# A greasy face with an arginine in it: editing a three-helix grip

Picture an arginine standing on a strand, with phenylalanines, a valine and a leucine for company. A binder that lands here has to cover grease and still answer a positive charge. The target is an amino acid-binding protein from a Planctomycetota bacterium, and the stretch used here may be only one domain of it.

Target sequence: MIRKQLSFFLANKPGTWVRIGKAFKEGGVNILALTVSDTVDHAVVRLIVDDPQKALEILEERGLIVLEGEVLEIHLPNSPGKFLEIAEKCAAAGINIDYVYGSLPSQESREGTLYLHVSDLEKAQQVLS

Starting binder, a minibinder: SSEKLAIYKFEIYYLYNELVSKYKKIDYDVLIKIIKNAKKFIEKFDGDISEDDIKFLKYFFFFLVQEKFGDIVRKNWEKIRKIIFN

Computed backbone of the complex, before any changes:
């Protein structure tokens, strides 16, 4: 399953996230997953939302430059070795996993959801399906 | 932050997109040309905005490069980072 990812660059200051959260709440956009890569004074935000086009419009209205990308959505059972299986298949196909984020499985949810940014998205979708 | 910083951020984004659009294929050598051109452009703002704002614009530019050319950046991280920041 291929998902659109939105990424943007923020100053790492108090209140920045409150402004984004309010904008998404008012626009009815739900955040499904996010990750933040911190580089001293600044942050790169990567975001999976339920309505990417609406989120893009909201962010751009507020002066953010937003880049669009694609990631692979994977559901993992809560058992040992399931991520290793994914990693082995990618390696065997010569696919690099550039980064991963998502949610961990819980006792009520038997599956976690992971979002993979990979060097060859179409090939990764084929070998992981 | 300042009105000037916001304007210069968009100017860097538009310059970056223009430079990228000139080439059908961007390998390491072409990317280095683009990076050096953009760095010179950012440095022209010295004296008009603070050193911290120059640093912010360089980090912003690095974000643009990483998101589009991540494979090249990962393979050459130290060299590319050195070119942009010093």
């Amino acid at each position: 399953m291929i998902r659109k990812q939105l990424s943007f660059f923020l100053a790492n200051k108090p209140g920045t996230w409150v402004r984004i959260g309010k904008a998404f709440k008012e626009g009815g956009v739900n955040i499904l997953a996010l990750t933040v890569s911190d580089t001293v004074d600044h942050a790169v935000v990567r975001l999976i939302v339920d309505d990417p086009q609406k989120a893009l419009e909201i962010l751009e209205e507020r002066g953010l430059i937003v880049l669009e990308g694609e990631v692979l959505e994977i559901h993992l059972p809560n058992s040992p070795g399931k991520f290793l299986e994914i990693a082995e298949k990618c390696a065997a196909a010569g696919i690099n996993i550039d980064y991963v984020y998502g949610s961990l499985p819980s006792q009520e949810s038997r599956e976690g959801t992971l979002y993979l940014h990979v060097s060859d998205l179409e090939k990764a979708q084929q070998v992981l399906s | 932050s300042s009105e000037k910083l916001a304007i210069y951020k968009f100017e860097i984004y538009y310059l970056y997109n223009e430079l990228v659009s000139k080439y059908k294929k961007i390998d390491y050598d072409v990317l280095i040309k683009i990076i050096k051109n953009a760095k010179k452009f950012i440095e022209k703002f010295d004296g008009d905005i603070s050193e911290d704002d120059i640093k912010f614009l360089k980090y912003f530019f690095f974000f643009l490069v990483q998101e589009k050319f991540g494979d090249i950046v990962r393979k050459n991280w130290e060299k590319i980072r050195k070119i942009i920041f010093n």

The arginine is the target's Arg46. Around it lie Ser7, Phe8, Phe9, Val44 and Leu67, with Ile65 on a nearby loop and the acidic Asp98 further along.

In the starting model, the binder's helix 1 laid Lys9, Phe10 and Tyr13 against the target's Ile65. Helix 3 did most of the work: Phe56, Tyr59, Phe60 and Phe63 covered the greasy strands, and Glu67 paired with Arg46 and hydrogen-bonded to Ser7. On helix 4, Arg74 formed a salt bridge with Asp98, while Asp71 sat near that same acid with the same charge.

The structures are computed, and so is every verdict on binding, which rests on how a structure prediction model rated the interface; nothing here was measured.

## Y59G + L64I

The first mutant changed two helix 3 residues, Tyr59 to glycine and Leu64 to isoleucine. Binding was predicted to improve over the starting design, and this mutant became the incumbent.

Tyr59 had lain against the target's Phe9 and His42; Gly59 kept only a faint touch on Phe9. Ile64 likewise held Leu67 more weakly than Leu64 had. Neighbours made up the ground: the binder's Tyr13 and Lys68 now reached the target's Leu67, and Phe56 added Ala11. Perhaps losing the bulky tyrosine let other side chains settle closer, though the two edits were not separated.

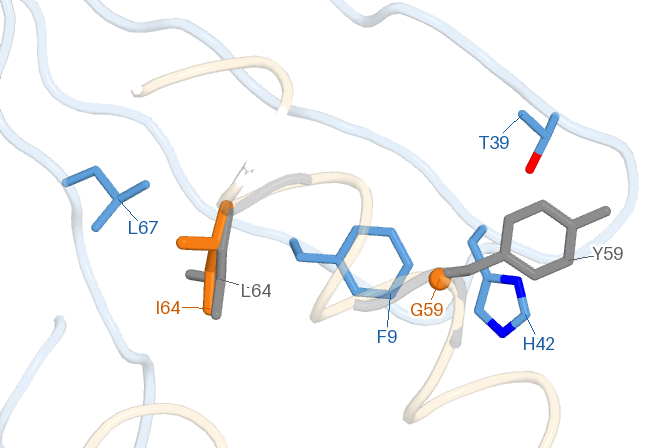
Close-up of Y59G + L64I near the target's Phe9, Thr39, His42 and Leu67, with old side chains in gray, new ones in orange and target residues in blue. The close-ups each come from a single predicted structure, whose polar contacts are dashed; some don't hold up in repeat predictions, and the text doesn't count them.

## K55R + F56Y + G59F + E67I

Four helix 3 edits came together here: Lys55 to arginine, Phe56 to tyrosine, Gly59 to phenylalanine and Glu67 to isoleucine. They likely made a much looser binder than the incumbent, which stayed in place.

In the incumbent, Phe56 covered the target's Phe9, Ala11 and His42, and Glu67 held Ser7 and Arg46. The mutant gave no docking the model trusted, so there were no new contacts to read. Isoleucine cannot answer Arg46's charge, which may have contributed, but the blame can't be divided among four edits.

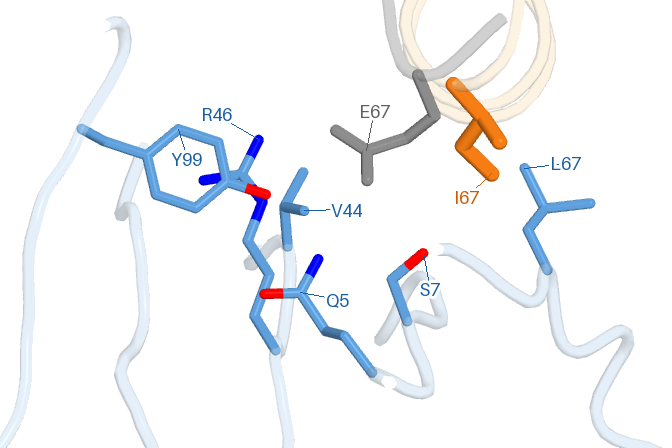
Close-up of E67I, laid onto the earlier design's pose, with the target's Gln5, Ser7, Val44, Arg46, Leu67 and Tyr99.

## K55L + G59L + F60H + K68V

Next, again all on helix 3, Lys55 and Gly59 became leucines, Phe60 became histidine and Lys68 became valine. Versus the incumbent, this mutant was predicted to bind far worse, and it was dropped.

Phe60 had bridged the target's Phe9 and Ile65, and Lys68 had lain along Leu67. With the mutant, the model lost its confidence in the complex altogether. Histidine is more polar than phenylalanine and may suit that greasy pair poorly; the other three edits could matter as much.

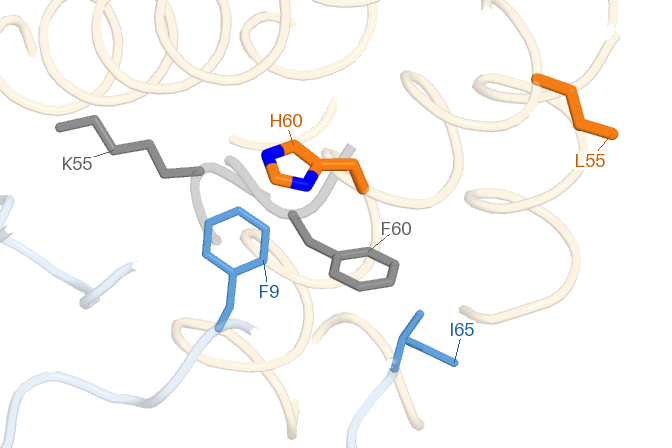
Close-up of F60H and K55L with the target's Phe9 and Ile65.

## F56Q + G59M

Two helix 3 positions changed: Phe56 to glutamine and Gly59 to methionine. The binding call, a computed one, was weakened relative to the incumbent, which was kept.

Phe56 had covered the target's Phe9, Ala11 and His42, whereas Gln56 only grazed Phe9. Met59 did gain a proper contact with Phe9, but the binder's Lys9 let go of Ile65. The likely reading is that a polar glutamine is a poor stand-in for an aromatic ring here, and that the methionine didn't make up the difference.

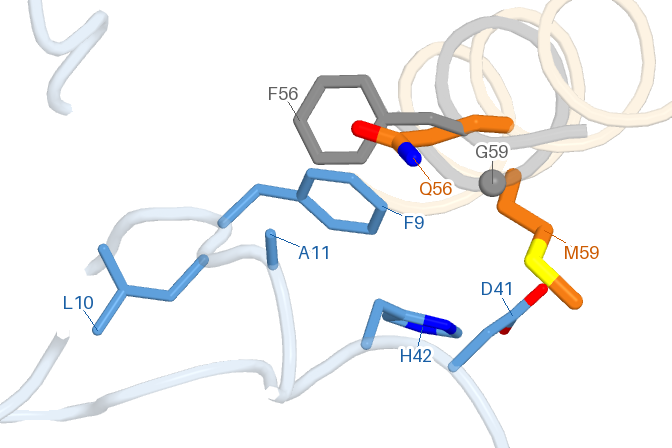
Close-up of F56Q + G59M with the target's Phe9, Leu10, Ala11, Asp41 and His42.

## F56V + G59F + F60M + F63I

This mutant reworked the greasy stripe of helix 3: Phe56 to valine, Gly59 to phenylalanine, Phe60 to methionine and Phe63 to isoleucine. Its target engagement was predicted to be greatly reduced relative to the incumbent, which stood.

Three phenylalanines were lost at once. Phe63 alone had touched the target's Ser7, Phe8, Phe9, Val44 and Leu67. No dependable pose came back. The replacements were still greasy, so a plausible inference is that aromatic rings fill this surface in a way that valine, methionine and isoleucine do not. Which loss hurt most is unknown.

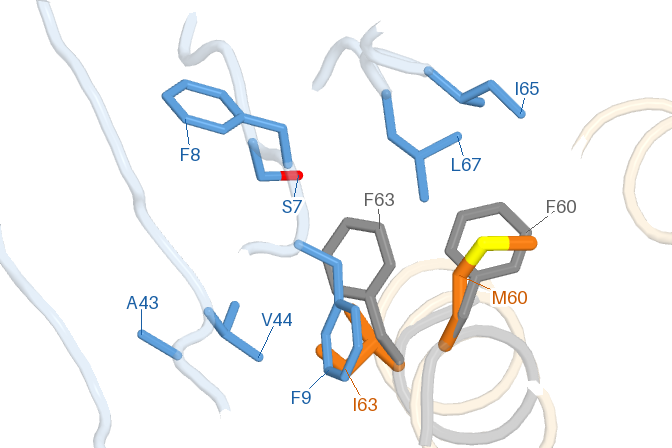
Close-up of F63I and F60M, laid onto the earlier design's pose, with the target's Ser7, Phe8, Phe9, Ala43, Val44, Ile65 and Leu67.

## E67A

Now a single edit: Glu67 on helix 3 to alanine. Binding was predicted to deteriorate sharply versus the incumbent, so the glutamate stayed.

Glu67 had made a salt bridge with the target's Arg46, hydrogen-bonded to Ser7 and rested on Leu67. Alanine has neither the charge nor the reach for any of that, and the model could no longer place the binder with confidence. With nothing else changed, the predicted loss belongs to this position.

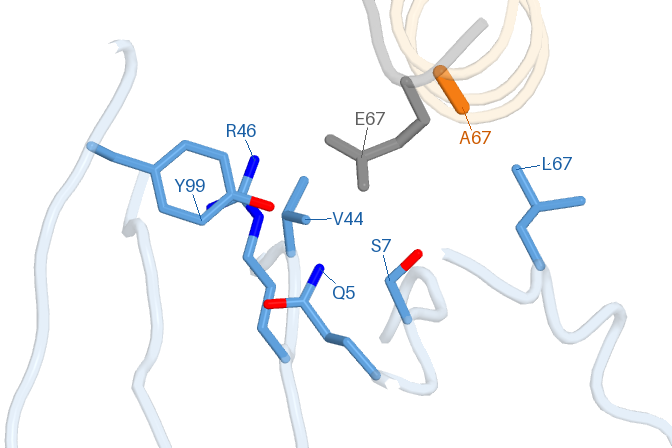
Close-up of E67A with the target's Gln5, Ser7, Val44, Arg46, Leu67 and Tyr99.

## A6Q

Another single edit, this time on helix 1: Ala6 to glutamine. It likely made a tighter binder than the incumbent, and it was carried forward as the new one.

Ala6 had no steady contact with the target. Gln6 rested on Gly63, in a loop, and its side chain hydrogen-bonded to that residue's backbone. A longer, polar side chain probably helped by reaching a backbone group that alanine had left unanswered.

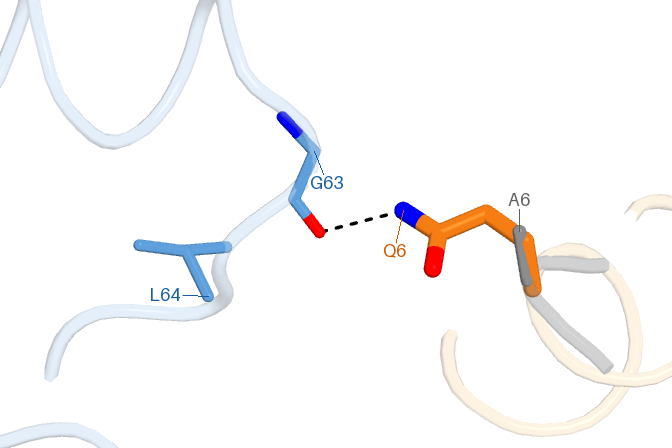
Close-up of A6Q with the target's Gly63 and Leu64.

## F60Y

One edit again: Phe60 on helix 3 to tyrosine. Versus the incumbent, the mutant was predicted to bind far worse, and the phenylalanine was retained.

The contacts explain little of this. Tyr60 still lay against the target's Phe9 and Ile65, just as Phe60 had; the one visible loss was the binder's Lys9 coming off Ile65. The added hydroxyl may be unwelcome in such a greasy spot, but that is a guess, and the size of the drop remains unexplained.

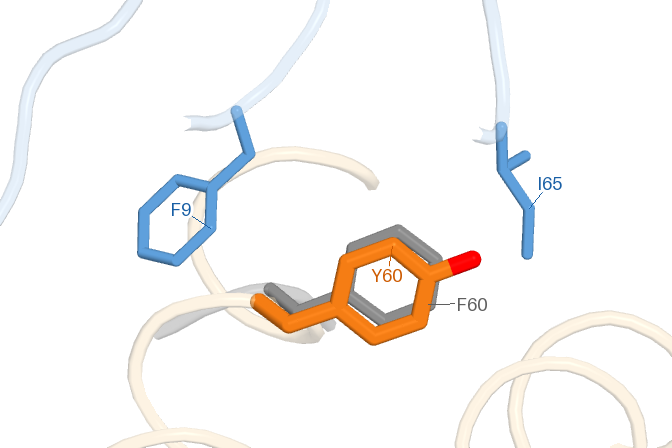
Close-up of F60Y with the target's Phe9 and Ile65.

## F63L + R74K

This pair combined Phe63 to leucine on helix 3 with Arg74 to lysine on helix 4. The predicted binding call was strongly weakened relative to the incumbent, which remained.

Phe63 had its broad contact with the target's two phenylalanines, Val44, Leu67 and Ser7, and Arg74 had its salt bridge with Asp98. Neither could be traced in the mutant, for want of a credible pose. Lysine keeps the positive charge, so the smaller, non-aromatic leucine is the likelier suspect, but the pair leaves that open.

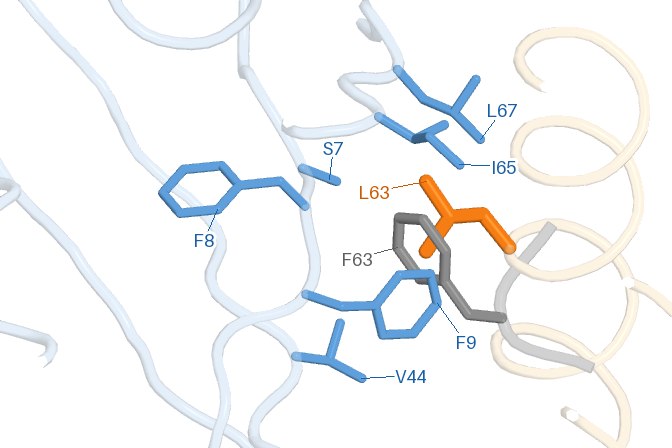
Close-up of F63L with the target's Ser7, Phe8, Phe9, Val44, Ile65 and Leu67.

## F63V

Here Phe63 changed by itself, to valine. Target engagement was predicted to be greatly reduced relative to the incumbent, and the edit was not kept.

The same wide patch was at stake, from the target's Ser7 and Phe8 across to Leu67, and again no reliable complex emerged. This time nothing shared the blame. Valine is greasy but small and has no ring, so it probably leaves much of that patch uncovered.

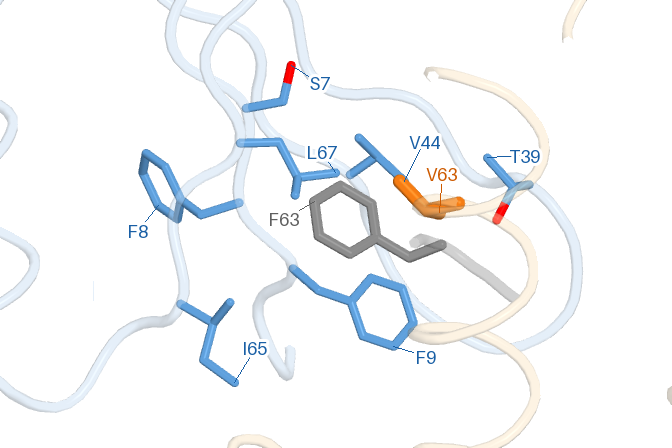
Close-up of F63V with the target's Ser7, Phe8, Phe9, Thr39, Val44, Ile65 and Leu67.

## K9E + F56L

One edit fell on each of two helices: Lys9 to glutamate on helix 1 and Phe56 to leucine on helix 3. Binding was predicted to deteriorate versus the incumbent, which held its place.

Lys9 had hydrogen-bonded to the backbone of the target's Gly63 and lain on Ile65. Glu9 only skimmed Phe9 and Ile65, and the binder's Gln6 lost its own hydrogen bond to Gly63. Leu56 kept Phe9 and Ala11 but gave up His42. The lost polar contacts at Gly63 may account for much of the drop, though the leucine could share in it.

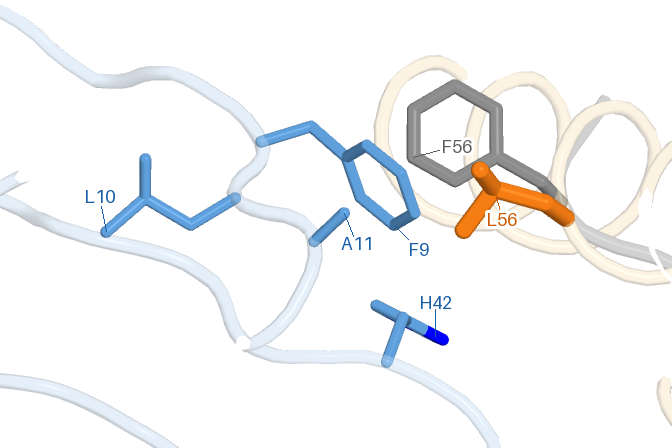
Close-up of F56L with the target's Phe9, Leu10, Ala11 and His42.

## F45Y + G70I + D71R + W77E

Four edits spread over two helices: Phe45 to tyrosine on helix 2, and Gly70 to isoleucine, Asp71 to arginine and Trp77 to glutamate on helix 4. Together they likely made a tighter binder than the incumbent, and all four were carried forward.

Asp71 had sat near the target's Asp98, acid beside acid. Arg71 formed a salt bridge with Asp98 instead and also touched Ser119. Ile70 reached Asp98 and Tyr99, where Gly70 had reached nothing. The binder's Arg74 traded its salt bridge for a hydrogen bond to Asp98's backbone and ended up near the like-charged Arg46. Tyr45 and Glu77 touched no target residue. Reversing the charge at 71 is the most natural explanation, but the four were never tested apart.

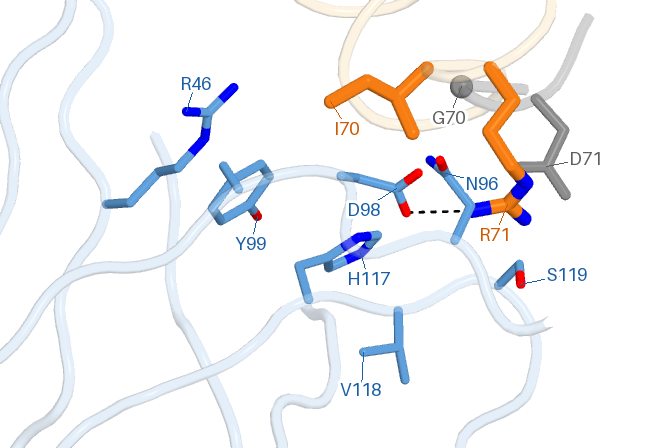
Close-up of D71R and G70I with the target's Arg46, Asn96, Asp98, Tyr99, His117, Val118 and Ser119.

## K79E + K82S

Further along helix 4, Lys79 became glutamate and Lys82 became serine. Versus the incumbent, this mutant was predicted to bind about equally well, so the incumbent was left as it was.

None of these side chains, old or new, had a steady contact with the target. Changing charge this far from the interface would be expected to matter little, and that fits.

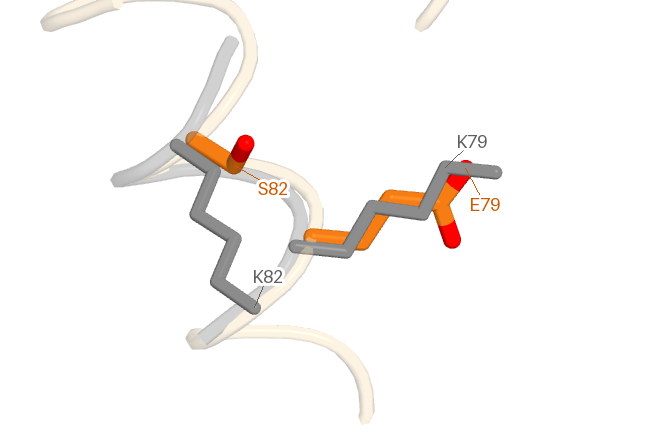
Close-up of K79E + K82S, with no target residue near enough to be drawn.

## K9M + K55I + G59H + Q66E

This mutant took Lys9 to methionine on helix 1, and Lys55 to isoleucine, Gly59 to histidine and Gln66 to glutamate on helix 3. The binding call was a predicted weakening relative to the incumbent, which stayed.

Met9 lost the hydrogen bond to the target's Gly63, and Ile55 lost a salt bridge that Lys55 had made with Asp41. Glu66 gave up faint touches on Val44 and Arg46. There were gains too: His59 covered Phe9 and His42, and Ile64 settled on Leu67. On balance, greasy side chains probably couldn't replace the polar contacts of the two lysines, but the edits can't be ranked.

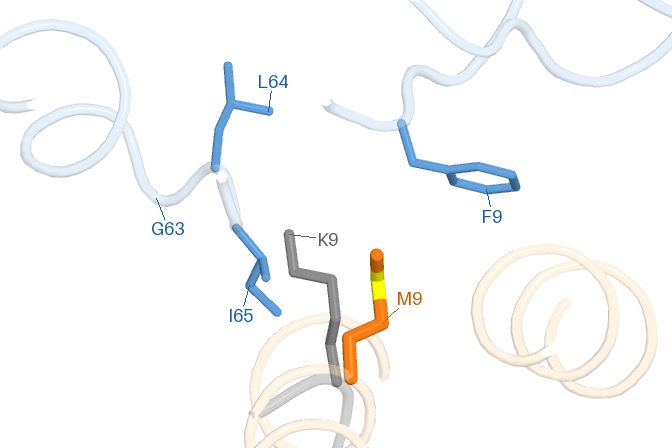
Close-up of K9M with the target's Phe9, Gly63, Leu64 and Ile65.

## F41L + K55S

Phe41 on helix 2 became leucine, and Lys55 on helix 3 became serine. Target engagement was predicted to be comparable to the incumbent's, and the incumbent was kept.

Position 41 touched no target residue before or after. Ser55 lost the salt bridge with the target's Asp41 and only brushed His42, yet the prediction hardly moved. That salt bridge may therefore add little, unless the leucine quietly compensated.

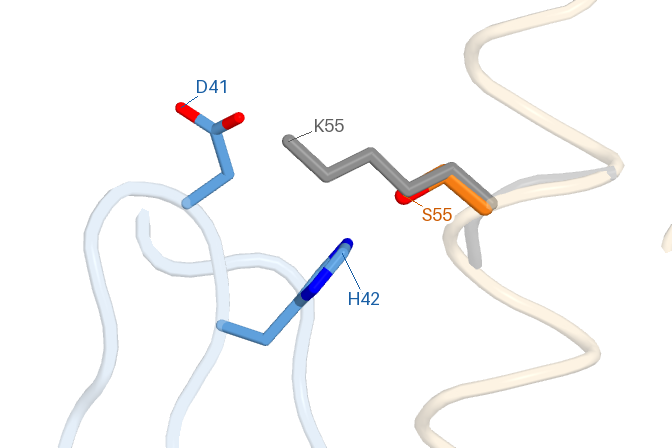
Close-up of K55S with the target's Asp41 and His42.

## E67R + K68R

Neighbours on helix 3 both became arginine: Glu67 and Lys68. Binding was predicted to deteriorate sharply versus the incumbent, which survived again.

Glu67 had been the partner of the target's Arg46, and Lys68 had rested on Leu67. The mutant produced no trustworthy pose. An arginine at 67 would bring positive charge toward positive charge, a likely cause, while K68R kept its charge and can't be judged separately.

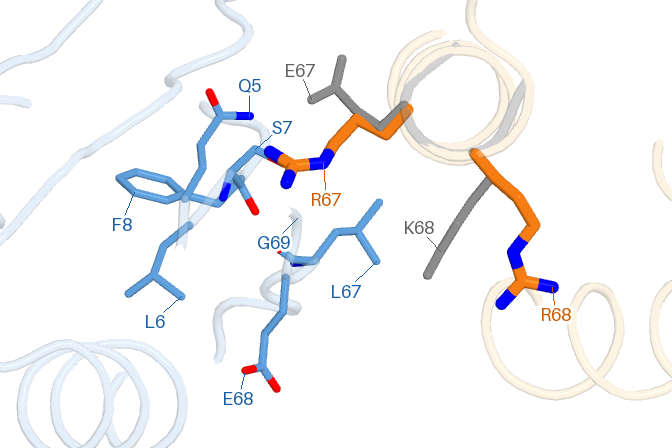
Close-up of E67R + K68R, laid onto the earlier design's pose, with the target's Gln5, Leu6, Ser7, Phe8, Leu67, Glu68 and Gly69.

## F63G + R74M

Phe63 on helix 3 became glycine, and Arg74 on helix 4 became methionine. The pair likely made a far looser binder than the incumbent, and neither edit was kept.

Glycine has no side chain with which to cover the target's Phe8, Phe9, Val44 and Leu67, and methionine can't supply Arg74's side-chain hydrogen bond to Asp98's backbone. The model found no firm arrangement. Losing the whole ring is probably the heavier blow, though the two came together.

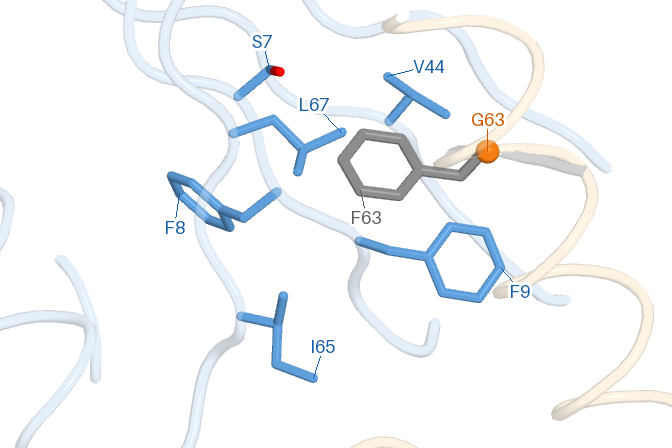
Close-up of F63G, laid onto the earlier design's pose, with the target's Ser7, Phe8, Phe9, Val44, Ile65 and Leu67.

## Q6R + F10L + Y13L + I70L

Three edits fell on helix 1, Gln6 to arginine and both Phe10 and Tyr13 to leucine, and one on helix 4, Ile70 to leucine. Versus the incumbent, this mutant was predicted to bind worse, and it was set aside.

Arg6 still rested on the target's Gly63 but lost the hydrogen bond. Leu13 merely grazed Ile65 and came off Leu67, where Tyr13 had held both. Leu10 and Leu70 kept their predecessors' contacts. The smaller side chain at 13 and the missing hydrogen bond at 6 are the likeliest reasons.

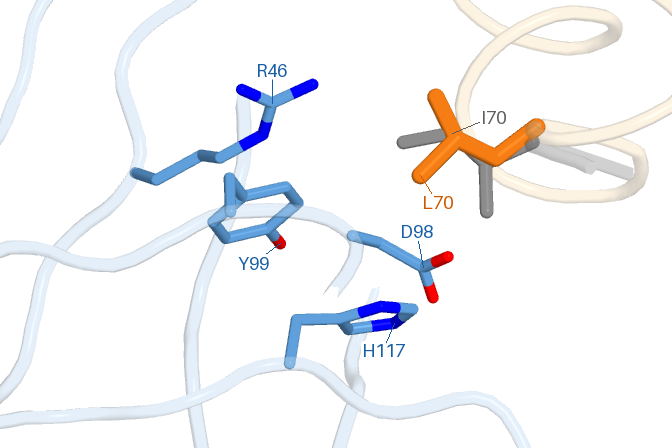
Close-up of I70L with the target's Arg46, Asp98, Tyr99 and His117.

## E67L

Finally, Glu67 changed alone once more, to leucine. The binding call was predicted to be strongly weakened relative to the incumbent, which kept its glutamate.

Leucine is close to glutamate in size but carries no charge, so it could not pair with the target's Arg46 or hydrogen-bond to Ser7. No confident complex came back. Bulk alone, it seems, was not enough here.

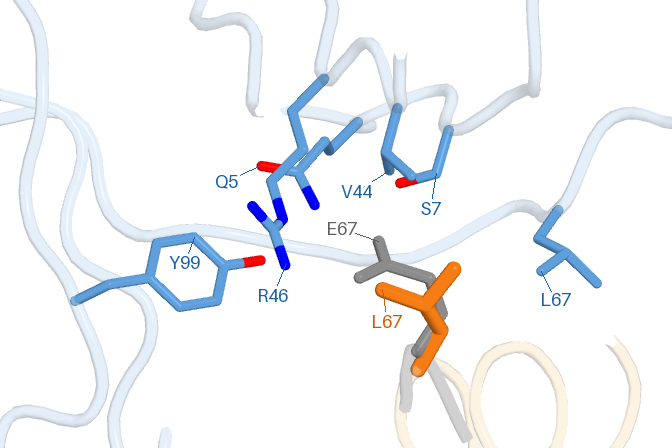
Close-up of E67L with the target's Gln5, Ser7, Val44, Arg46, Leu67 and Tyr99.

## Where the design ended up

The last incumbent, and the best design overall, was the starting binder plus Y59G, L64I, A6Q, F45Y, G70I, D71R and W77E. It was predicted to bind far better than the start, with a confidently modelled interface.

Final binder: SSEKLQIYKFEIYYLYNELVSKYKKIDYDVLIKIIKNAKKFIEKYDGDISEDDIKFLKGFFFFIVQEKFIRIVRKNEEKIRKIIFN

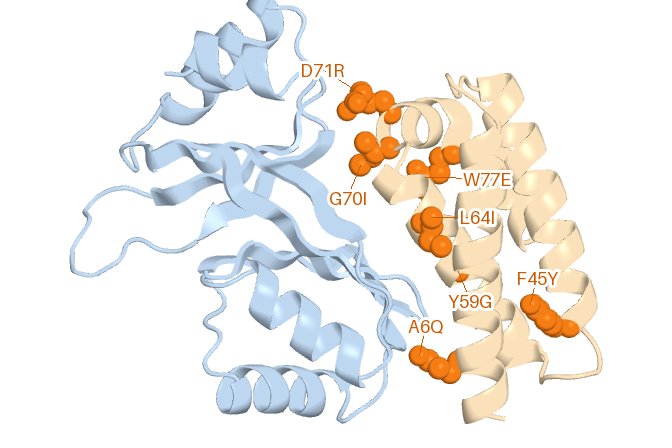
The whole final complex, with the target in pale blue, the binder in pale orange and the side chains that differ from the start as orange spheres.

## What this target wants from a binder

The predictions favor a greasy, aromatic helix 3 with one acid in it. Position 63 wants phenylalanine: valine alone failed badly, and leucine, isoleucine and glycine fell just as far in company. Position 67 wants glutamate for the target's Arg46 and Ser7; alanine and leucine each failed alone, and isoleucine and arginine failed in combinations. Position 60 favors phenylalanine over even tyrosine, for reasons the contacts don't show. Phenylalanine also looks best at 56, though its replacements were never tested alone.

Around that core, the predictions favor side chains that can hydrogen-bond to Gly63's backbone: glutamine at 6, which helped by itself, and probably lysine at 9. Tyrosine at 13 seems worth keeping for Ile65 and Leu67. Near Asp98, arginine at 71 looks better than an acid, with isoleucine beside it at 70, but that rests on a group of edits. Glycine at 59 came in with a gain, and every larger replacement arrived in a losing combination, so its own share is unsettled.

What to avoid is small or polar side chains against the target's Phe9, anything but an acid facing Arg46, and an acid facing Asp98. Positions 79 and 82, away from the interface, appear free to vary.